# Side-chain swaps in a nanobody against a YCII-related domain-containing protein

The target was a YCII-related domain-containing protein from Harpellales, possibly a single domain of it.

Target sequence: MGEKTKKMFIAFIRDYTDSECLSRRMASLKPHLADVKKLMKSKVFHSGSVMLNDEGKLCGSIIYLNADSEQEVREIIEKDMFYKNNVWDKDSIIIQKVAIPRL

Starting nanobody, numbered sequentially along the chain: QVQLQESGGGLEQPGGSLRLSCATSGVDLFLKDMGWYRQAPGKQRELVATFSFDQNTKYADFVEGRFTISRDNAKNTVYLQMNGLRPEDTAVYYCHAKDGFEIGRPGEDYWGQGTQVTVSS

A model of the two together, with the target as the first chain:
């Protein structure tokens, strides 16, 4: 079942900027990616990228999700190990409904 | 520009140990798949070990648990700890990096100059 009436959302999320955040990110990476793989299998996770600052350093995440609502997207983000382990800055999260053109 | 510089090679006896180092610059190790390759005279370069951006490691079958790849992010350095050395491990060892992410251009391979490991027979 699971008829696809889903919408697409982008989540734009910055990492915290303290000197220990990168360590937390690396410690959380394997469980984060394991969860992403589960979301790919259920077709909730569409695609994602790391954000890089002008120096080419990791500073956040951009993810595209198939979901019914912005609230569902927030719930997915809040279950992620990057959120739980304070990699993702909880006050930085921007969620926007989107459409990707076919070119 | 990406630069990789190996060190730590040398002459060793069978059963001995060496630790190879690959000092990196111009690269963010968190965005690269890192690896060690080796090439003996007259043979093709072959994979020894990899450390991918997602922190997974892989080893060639001939390693048989004797070598360990690791990464020190603070020092921008990748290591290959080589234990239980055998004469067939004699080769030039190369550090390798490639993009672990799509970055708007075709991915590139980067190689160091190599460091000689010689295990006496």
């Amino acid at each position: 079942m699971g008829e696809k009436t889903k919408k697409m959302f982008i989540a734009f999320i910055r990492d915290y900027t303290d000197s220990e955040c990168l360590s937390r990110r690396m410690a959380s990476l394997k469980p984060h990616l394991a969860d992403v793989k589960k979301l790919m299998k259920s077709k909730v996770f569409h695609s994602g990228s790391v954000m890089l600052n002008d120096e080419g350093k990791l500073c956040g995440s951009i993810i595209y999700l198939n979901a019914d609502s912005e609230q569902e997207v927030r719930e997915i983000i809040e279950k992620d190990m990057f959120y739980k382990n304070n990699v993702w800055d909880k006050d930085s999260i921007i969620i926007q409904k989107v459409a990707i053109p076919r070119l | 520009q990406v630069q990789l510089q190996e060190s730590g090679g040398g002459l060793e006896q069978p059963g001995g140990s060496l630790r190879l180092s690959c000092a990196t610059s111009g690269v963010d190790l968190f965005l690269k798949d890192m690896g060690w390759y080796r090439q003996a005279p007259g043979k093709q370069r072959e994979l020894v070990a990899t450390f991918s951006f997602d922190q997974n490691t892989k080893y060639a079958d001939f390693v048989e648990g004797r070598f360990t790849i690791s990464r020190d992010n603070a020092k921008n350095t990748v290591y290959l700890q080589m234990n239980g050395l055998r004469p067939e491990d004699t080769a030039v060892y190369y550090c390798h990096a490639k993009d672990g992410f799509e970055i708007g251009r075709p991915g590139e391979d980067y190689w160091g100059q190599g460091t000689q490991v010689t295990v006496s027979s």

Every structure and binding effect described here was computed, and none was measured.

1. The first design swapped F to N at position 30 and L to R at position 31, both in CDR1. When introduced into this binder, the pair was predicted to impair binding severely. F30 had rested against target L22, M26 and L58, and L31 against target L52, but the variant could not be placed reliably. Polar side chains probably suited this hydrophobic surface poorly, though the blame could not be divided between the swaps. The starting nanobody remained the template, the best design so far and the base for the next swap.

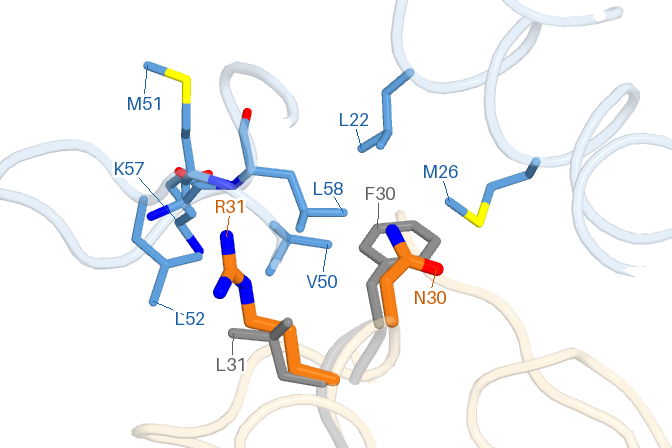
F to N at position 30 and L to R at position 31, overlaid on the template's pose, with old side chains gray, new ones orange, and target L22, M26, V50, M51, L52, K57 and L58 blue. Here and below, any dashes link polar atoms that lie close in one sampled model; a bond that most other predictions lack is treated as absent in the text.

2. The next swap was F to Q at position 53, in CDR2. My guess from the modelling was that it weakened binding greatly. F53 had only grazed target L29, yet with glutamine no dependable binding mode emerged. So light a contact did not explain the loss, although the ring may have helped to shape the loop. The template kept F53.

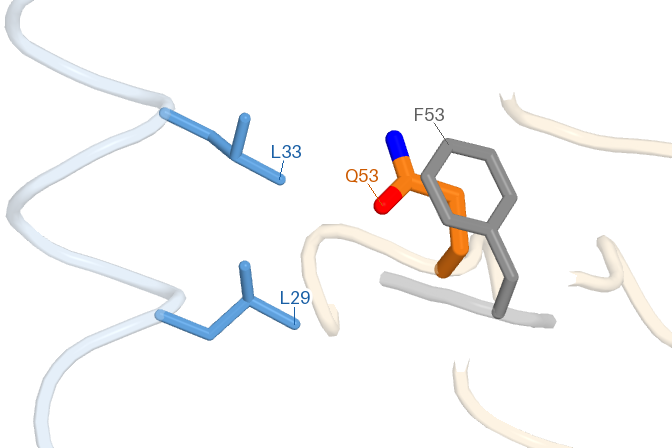
F to Q at position 53, near target L29 and L33.

3. When F to I at position 30 was introduced into the template, predicted binding improved. Isoleucine lay against target L22, M26 and L58, just as phenylalanine had. With the partners unchanged, the gain may have come from how the smaller, branched side chain fitted among them while keeping the contact hydrophobic. The I30 design became the template.

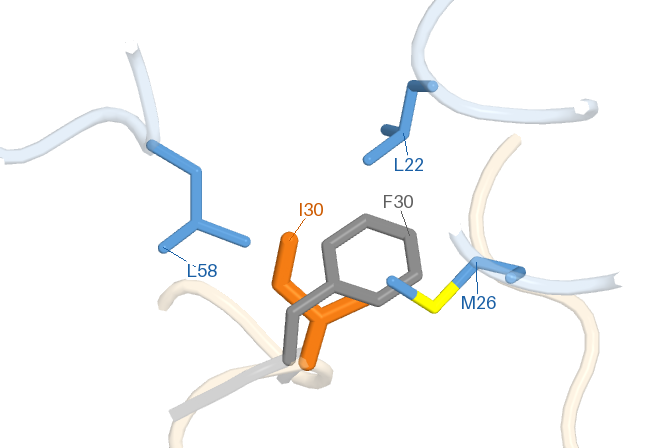
F to I at position 30, with target L22, M26 and L58.

4. My read on the prediction for Q to L at position 55, in CDR2, was that it probably made no real difference to affinity. Q55 had formed a hydrogen bond to the backbone of target M26 and leaned on target L29. Leucine gave up that bond but lay against target L29 and K30. The long hydrocarbon stem of a lysine can serve as a nonpolar surface, so the added packing plausibly offset the lost bond. The template was unchanged.

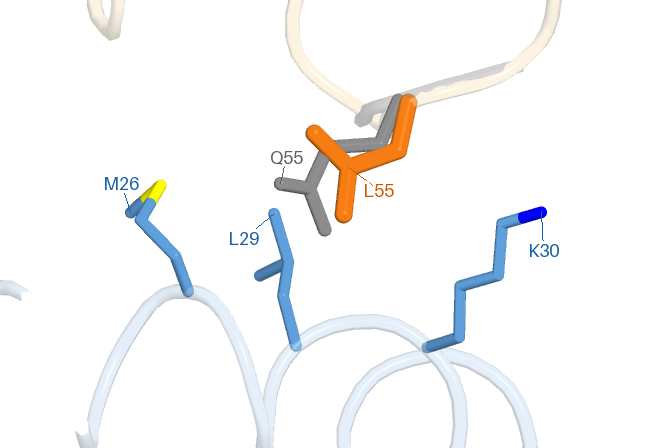
Q to L at position 55, with target M26, L29 and K30.

5. This design combined L to A at position 31 with Q to F at position 55. According to the prediction, it was far worse at holding the target. In the template, L31 touched target L58, while Q55 bonded to the backbone of target M26 and met target L29. The variant had no trustworthy placement. Alanine may have left a gap, or the rigid ring may have crowded the target helix, and the pairing could not distinguish these causes. Neither swap was kept.

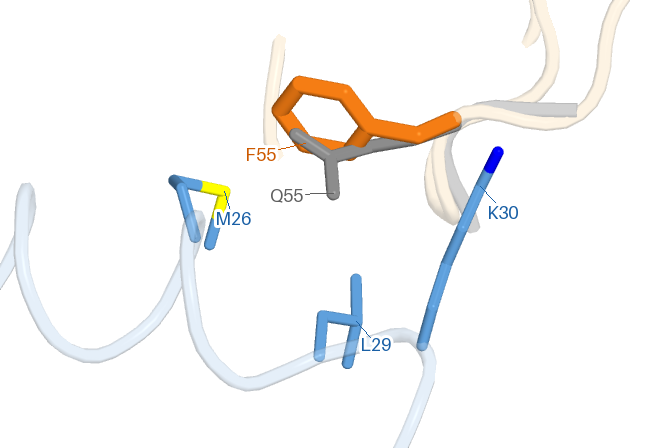
Q to F at position 55, overlaid on the template's pose beside target M26, L29 and K30.

6. When introduced together, D to L at position 54 in CDR2 and F to G at position 101 in CDR3 sharply impaired predicted binding. D54 had only brushed target L29, K30 and L33, whereas F101 had sat against target V50, on a strand. Afterwards the binder's position on the target was uncertain. Glycine removes a side chain and loosens a loop, which offered one explanation, but the swap at position 54 could also have contributed. The template stood.

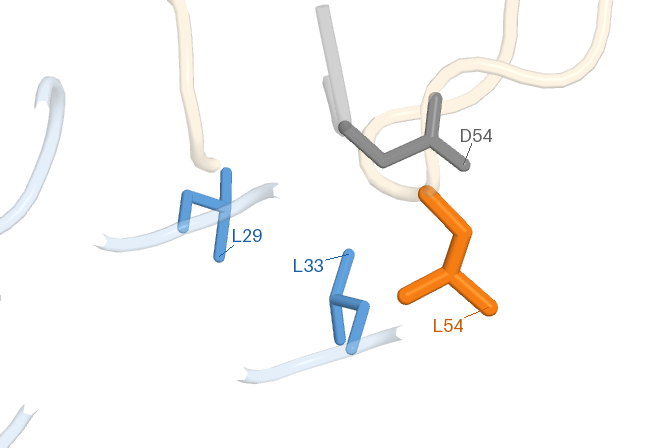
D to L at position 54, near target L29 and L33.

7. Two CDR1 swaps came together, L to V at position 29 and I to Y at position 30. Going by the computation, my guess was that they strengthened binding. Binder position 29 made no lasting target contact with either side chain. Y30 retained the packing against target L22, M26 and L58, and nearby D28 gained contact with target K57. The loop may have settled differently, though neither swap could be credited alone. Both entered the template.

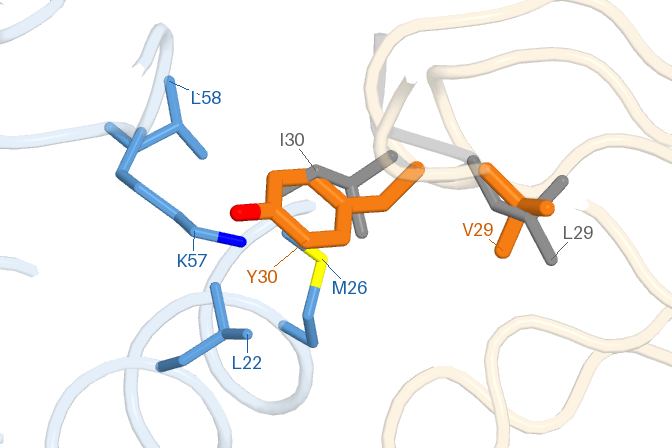
I to Y at position 30 and L to V at position 29, with target L22, M26, K57 and L58.

8. When D to Q at position 28 was made in the template's CDR1, modelled binding improved. D28 had both packed against target K57 and formed a salt bridge with it. Glutamine kept the packing without the charge pairing, and Y30 gained a hydrogen bond to the backbone of target L58. An exposed salt bridge is often worth little because water competes for both charges, and giving this one up may have let the tyrosine seat better. Q28 was carried forward.

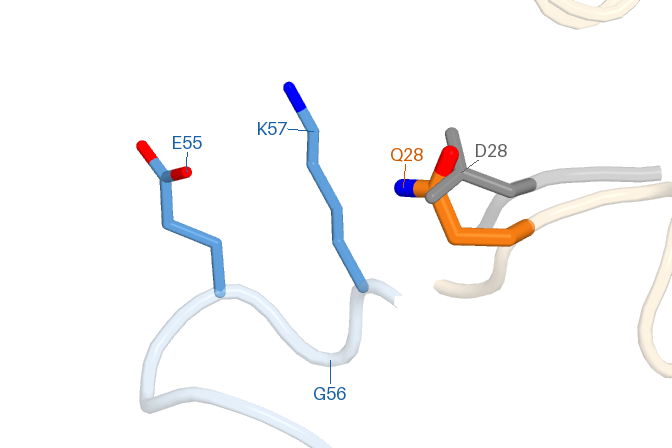
D to Q at position 28, beside target E55, G56 and K57.

9. My read on Y to F at position 30 was a probable large loss in predicted affinity. Y30 had nestled against target L22, M26 and L58 while hydrogen bonding to the backbone of target L58. With phenylalanine, no convincing complex was found. The two side chains differ only by a hydroxyl, which suggested that this group helped to anchor the loop. The template retained Y30.

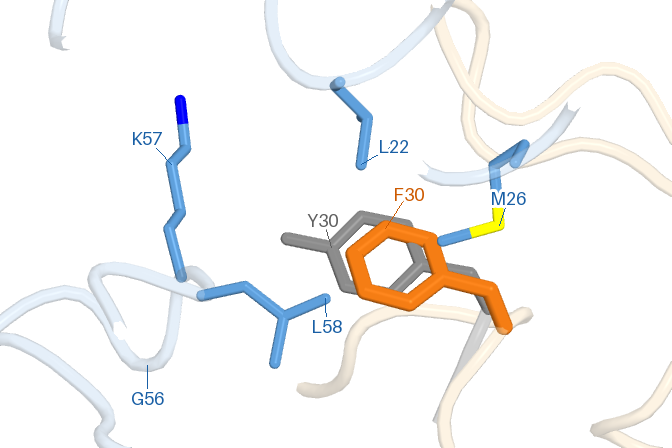
Y to F at position 30, with target L22, M26, G56, K57 and L58.

10. According to the prediction, N to D at position 56, in CDR2, made the binder better at holding the target. N56 had formed a hydrogen bond with target K30, and aspartate turned that contact into a salt bridge. The two side chains have nearly the same shape, so the swap probably added attraction to the positive lysine without requiring the loop to move. This design became the template.

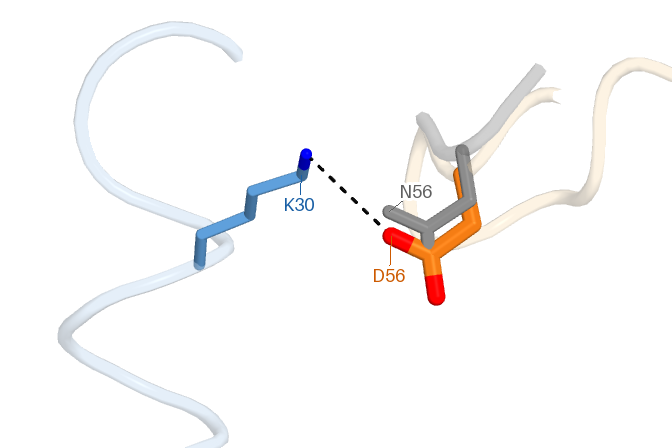
N to D at position 56, beside target K30.

11. When introduced into this binder, F to L at position 101 impaired predicted binding. Both side chains rested on target V50, so the identity of the partner did not account for the difference. Leucine offers less surface than a phenyl ring and may have covered this part of the strand less fully. F101 stayed in the template.

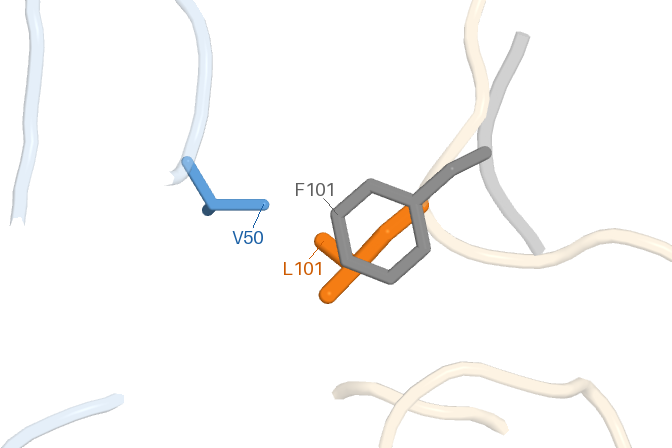
F to L at position 101, beside target V50.

12. The next design swapped Q to N at position 28 and D to Y at position 54. My guess from the prediction was that it weakened binding considerably. The shorter N28 lost the packing against target K57 and instead hydrogen bonded to the backbone of target G56. Y54 pressed on target L33, where D54 had merely skimmed target L29, K30 and L33. The new contacts apparently did not make up for what was lost or disturbed, and either swap could have been responsible. Both were dropped.

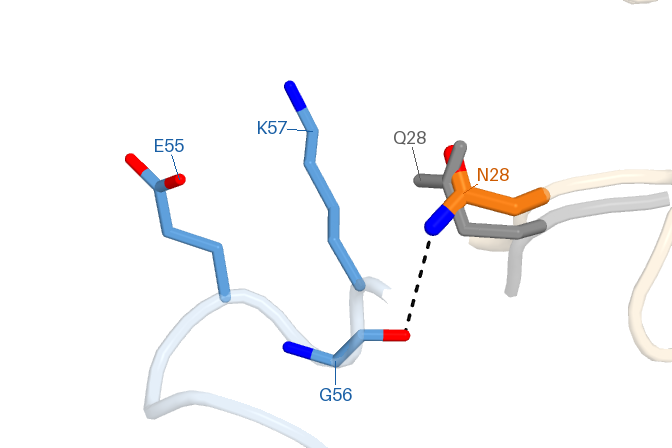
Q to N at position 28, with target E55, G56 and K57.

13. When Q to L at position 55 and G to R at position 107 were introduced into the template, computed binding was left essentially unchanged. Q55 had touched target M26 and L29 and bonded to the backbone of the former, while L55 lay against target L29 and K30. Position 107, in CDR3, had no persistent target contact before or after. The result resembled the even trade in design 4, and the template stayed as it was.

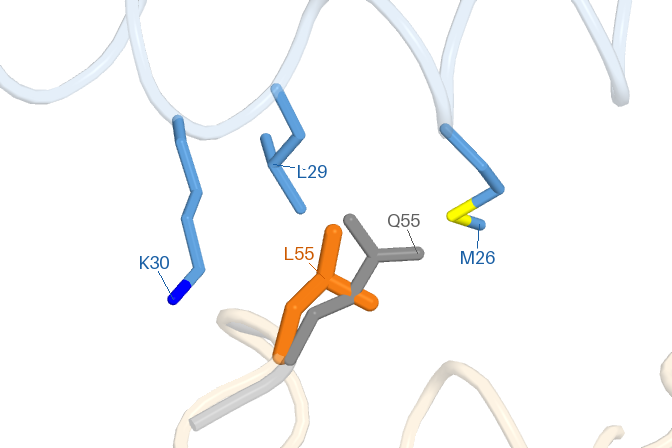
Q to L at position 55, beside target M26, L29 and K30.

14. For Q to N at position 55, my read on the modelling was a probable steep loss in affinity. Asparagine preserved the hydrogen bond to the backbone of target M26 but, being one methylene shorter, lost the packing against target M26 and L29. Leucine had kept packing without the bond at no apparent cost. Together these results suggested that reaching and covering the helix mattered more here than the hydrogen bond did. The swap was not kept.

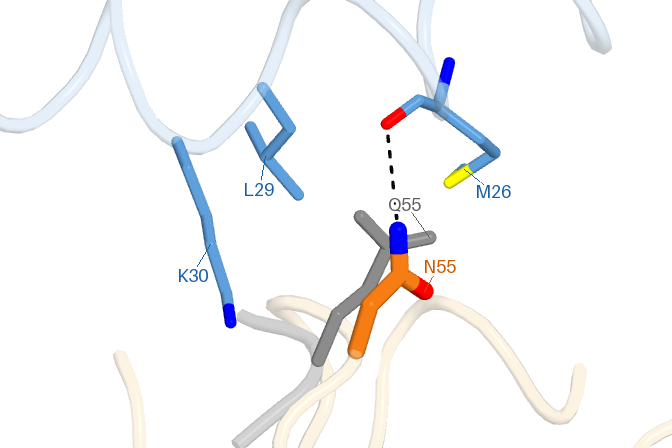
Q to N at position 55, with target M26, L29 and K30.

15. This design paired Q to L at position 28 with Y to A at position 30. According to the prediction, it was much worse at holding the target. Q28 had lain along target K57, and Y30 had covered target L22, M26 and L58 and bonded to the backbone of the last. The variant could not be positioned with any certainty. Alanine is too small to do the tyrosine's work, a plausible cause, although its effect was not separated from that of L28. The template was retained.

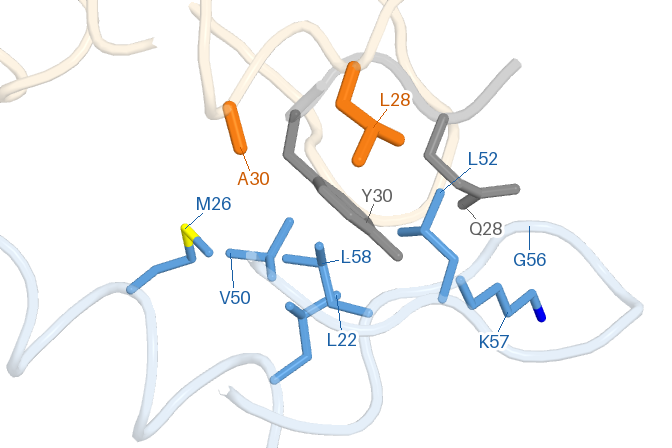
Y to A at position 30 and Q to L at position 28, with target L22, M26, V50, L52, G56, K57 and L58.

16. Introduced on its own, Y to G at position 30 was predicted to impair binding heavily. Glycine left no side chain to meet target L22, M26 and L58 or to reach the target backbone, and no reliable arrangement of the complex emerged. Lost packing was the likely cause, perhaps compounded by a more flexible CDR1. Y30 stayed.

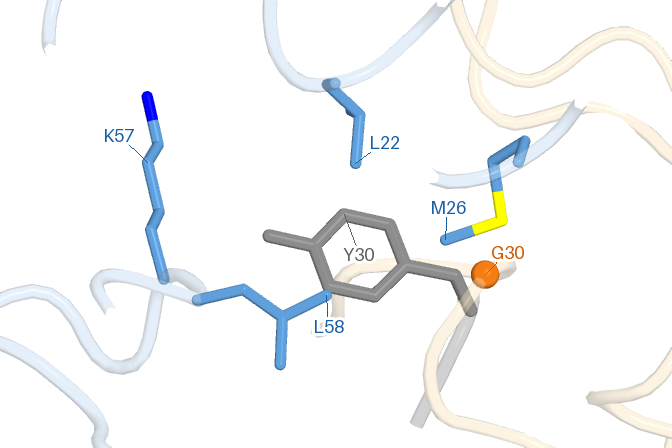
Y to G at position 30, with target L22, M26, K57 and L58.

17. Here Q to L at position 55 came with G to A at position 100, in CDR3. My guess, based on the computation, was that the pair strengthened binding. L55 lost glutamine's hydrogen bond to the backbone of target M26, but kept the packing against target M26 and L29 and extended it to target K30. Position 100 had no stable target contact in either form. Alanine may have stiffened the loop next to F101, but it was never tested alone, so the gain belonged to the pair. Both swaps entered the template.

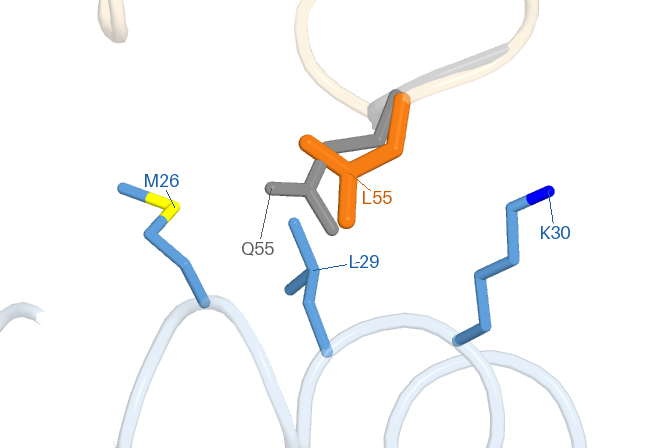
Q to L at position 55, shown with target M26, L29 and K30.

18. When Y to F at position 30 was introduced into this template, predicted binding was greatly weakened. Phenylalanine still sat against target L22, M26 and L58, but the hydrogen bond to the backbone of target L58 was gone. Because the packing survived, this comparison pointed more directly than design 9 to the value of the hydroxyl. The template kept Y30.

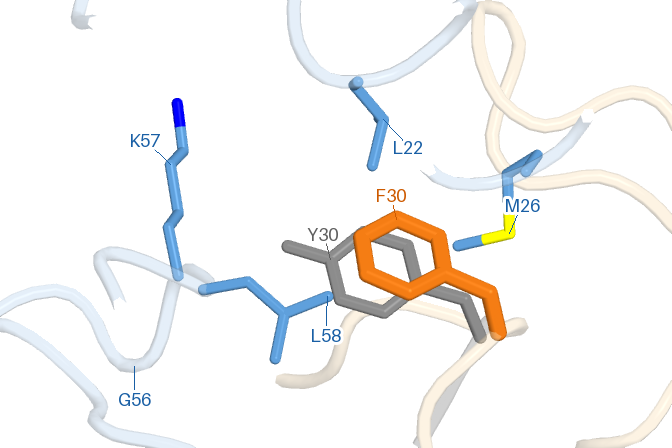
Y to F at position 30, beside target L22, M26, G56, K57 and L58.

The best design overall was design 17, which had a confidently modelled interface and was predicted to bind far better than the starting nanobody. It differed from the start by carrying Q28, V29, Y30, L55, D56 and A100.

Final sequence: QVQLQESGGGLEQPGGSLRLSCATSGVQVYLKDMGWYRQAPGKQRELVATFSFDLDTKYADFVEGRFTISRDNAKNTVYLQMNGLRPEDTAVYYCHAKDAFEIGRPGEDYWGQGTQVTVSS

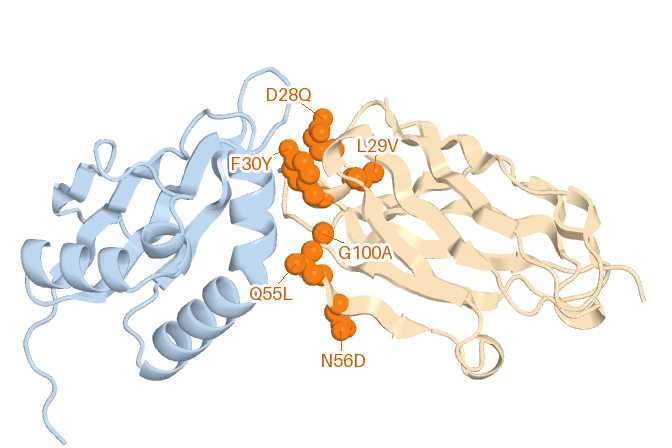
The whole final complex, with the target pale blue, the binder pale orange and the side chains that differ from the start as orange spheres.

The predictions favored an interface carried by binder positions 28, 30, 31, 55 and 101. At position 30 they favored tyrosine, which could both cover the hydrophobic patch of target L22, M26 and L58 and hydrogen bond to the backbone of target L58. Beside it, a neutral glutamine at position 28 lay along target K57 and did better than aspartate. L31 supplied hydrophobic contact with target L52 and L58, though it was only ever replaced alongside another swap.

In CDR2, the predictions favored a side chain at position 55 that could pack against the target helix around M26, L29 and K30, with leucine or glutamine serving. Aspartate was preferred to asparagine at position 56, where it paired with target K30 when introduced, although that salt bridge was not among the final model's main contacts. In CDR3, the ring of F101 suited target V50 better than leucine did. V29 and A100 arrived in favorable pairs and made no steady target contact of their own.

The predictions argued against removing the hydroxyl or the whole side chain of Y30, shortening position 55 to asparagine, and replacing F53 with glutamine despite its slight contact. Designs with arginine or alanine at position 31, leucine or tyrosine at position 54, or phenylalanine at position 55 also fared badly, but each carried a second swap, so those warnings were less certain.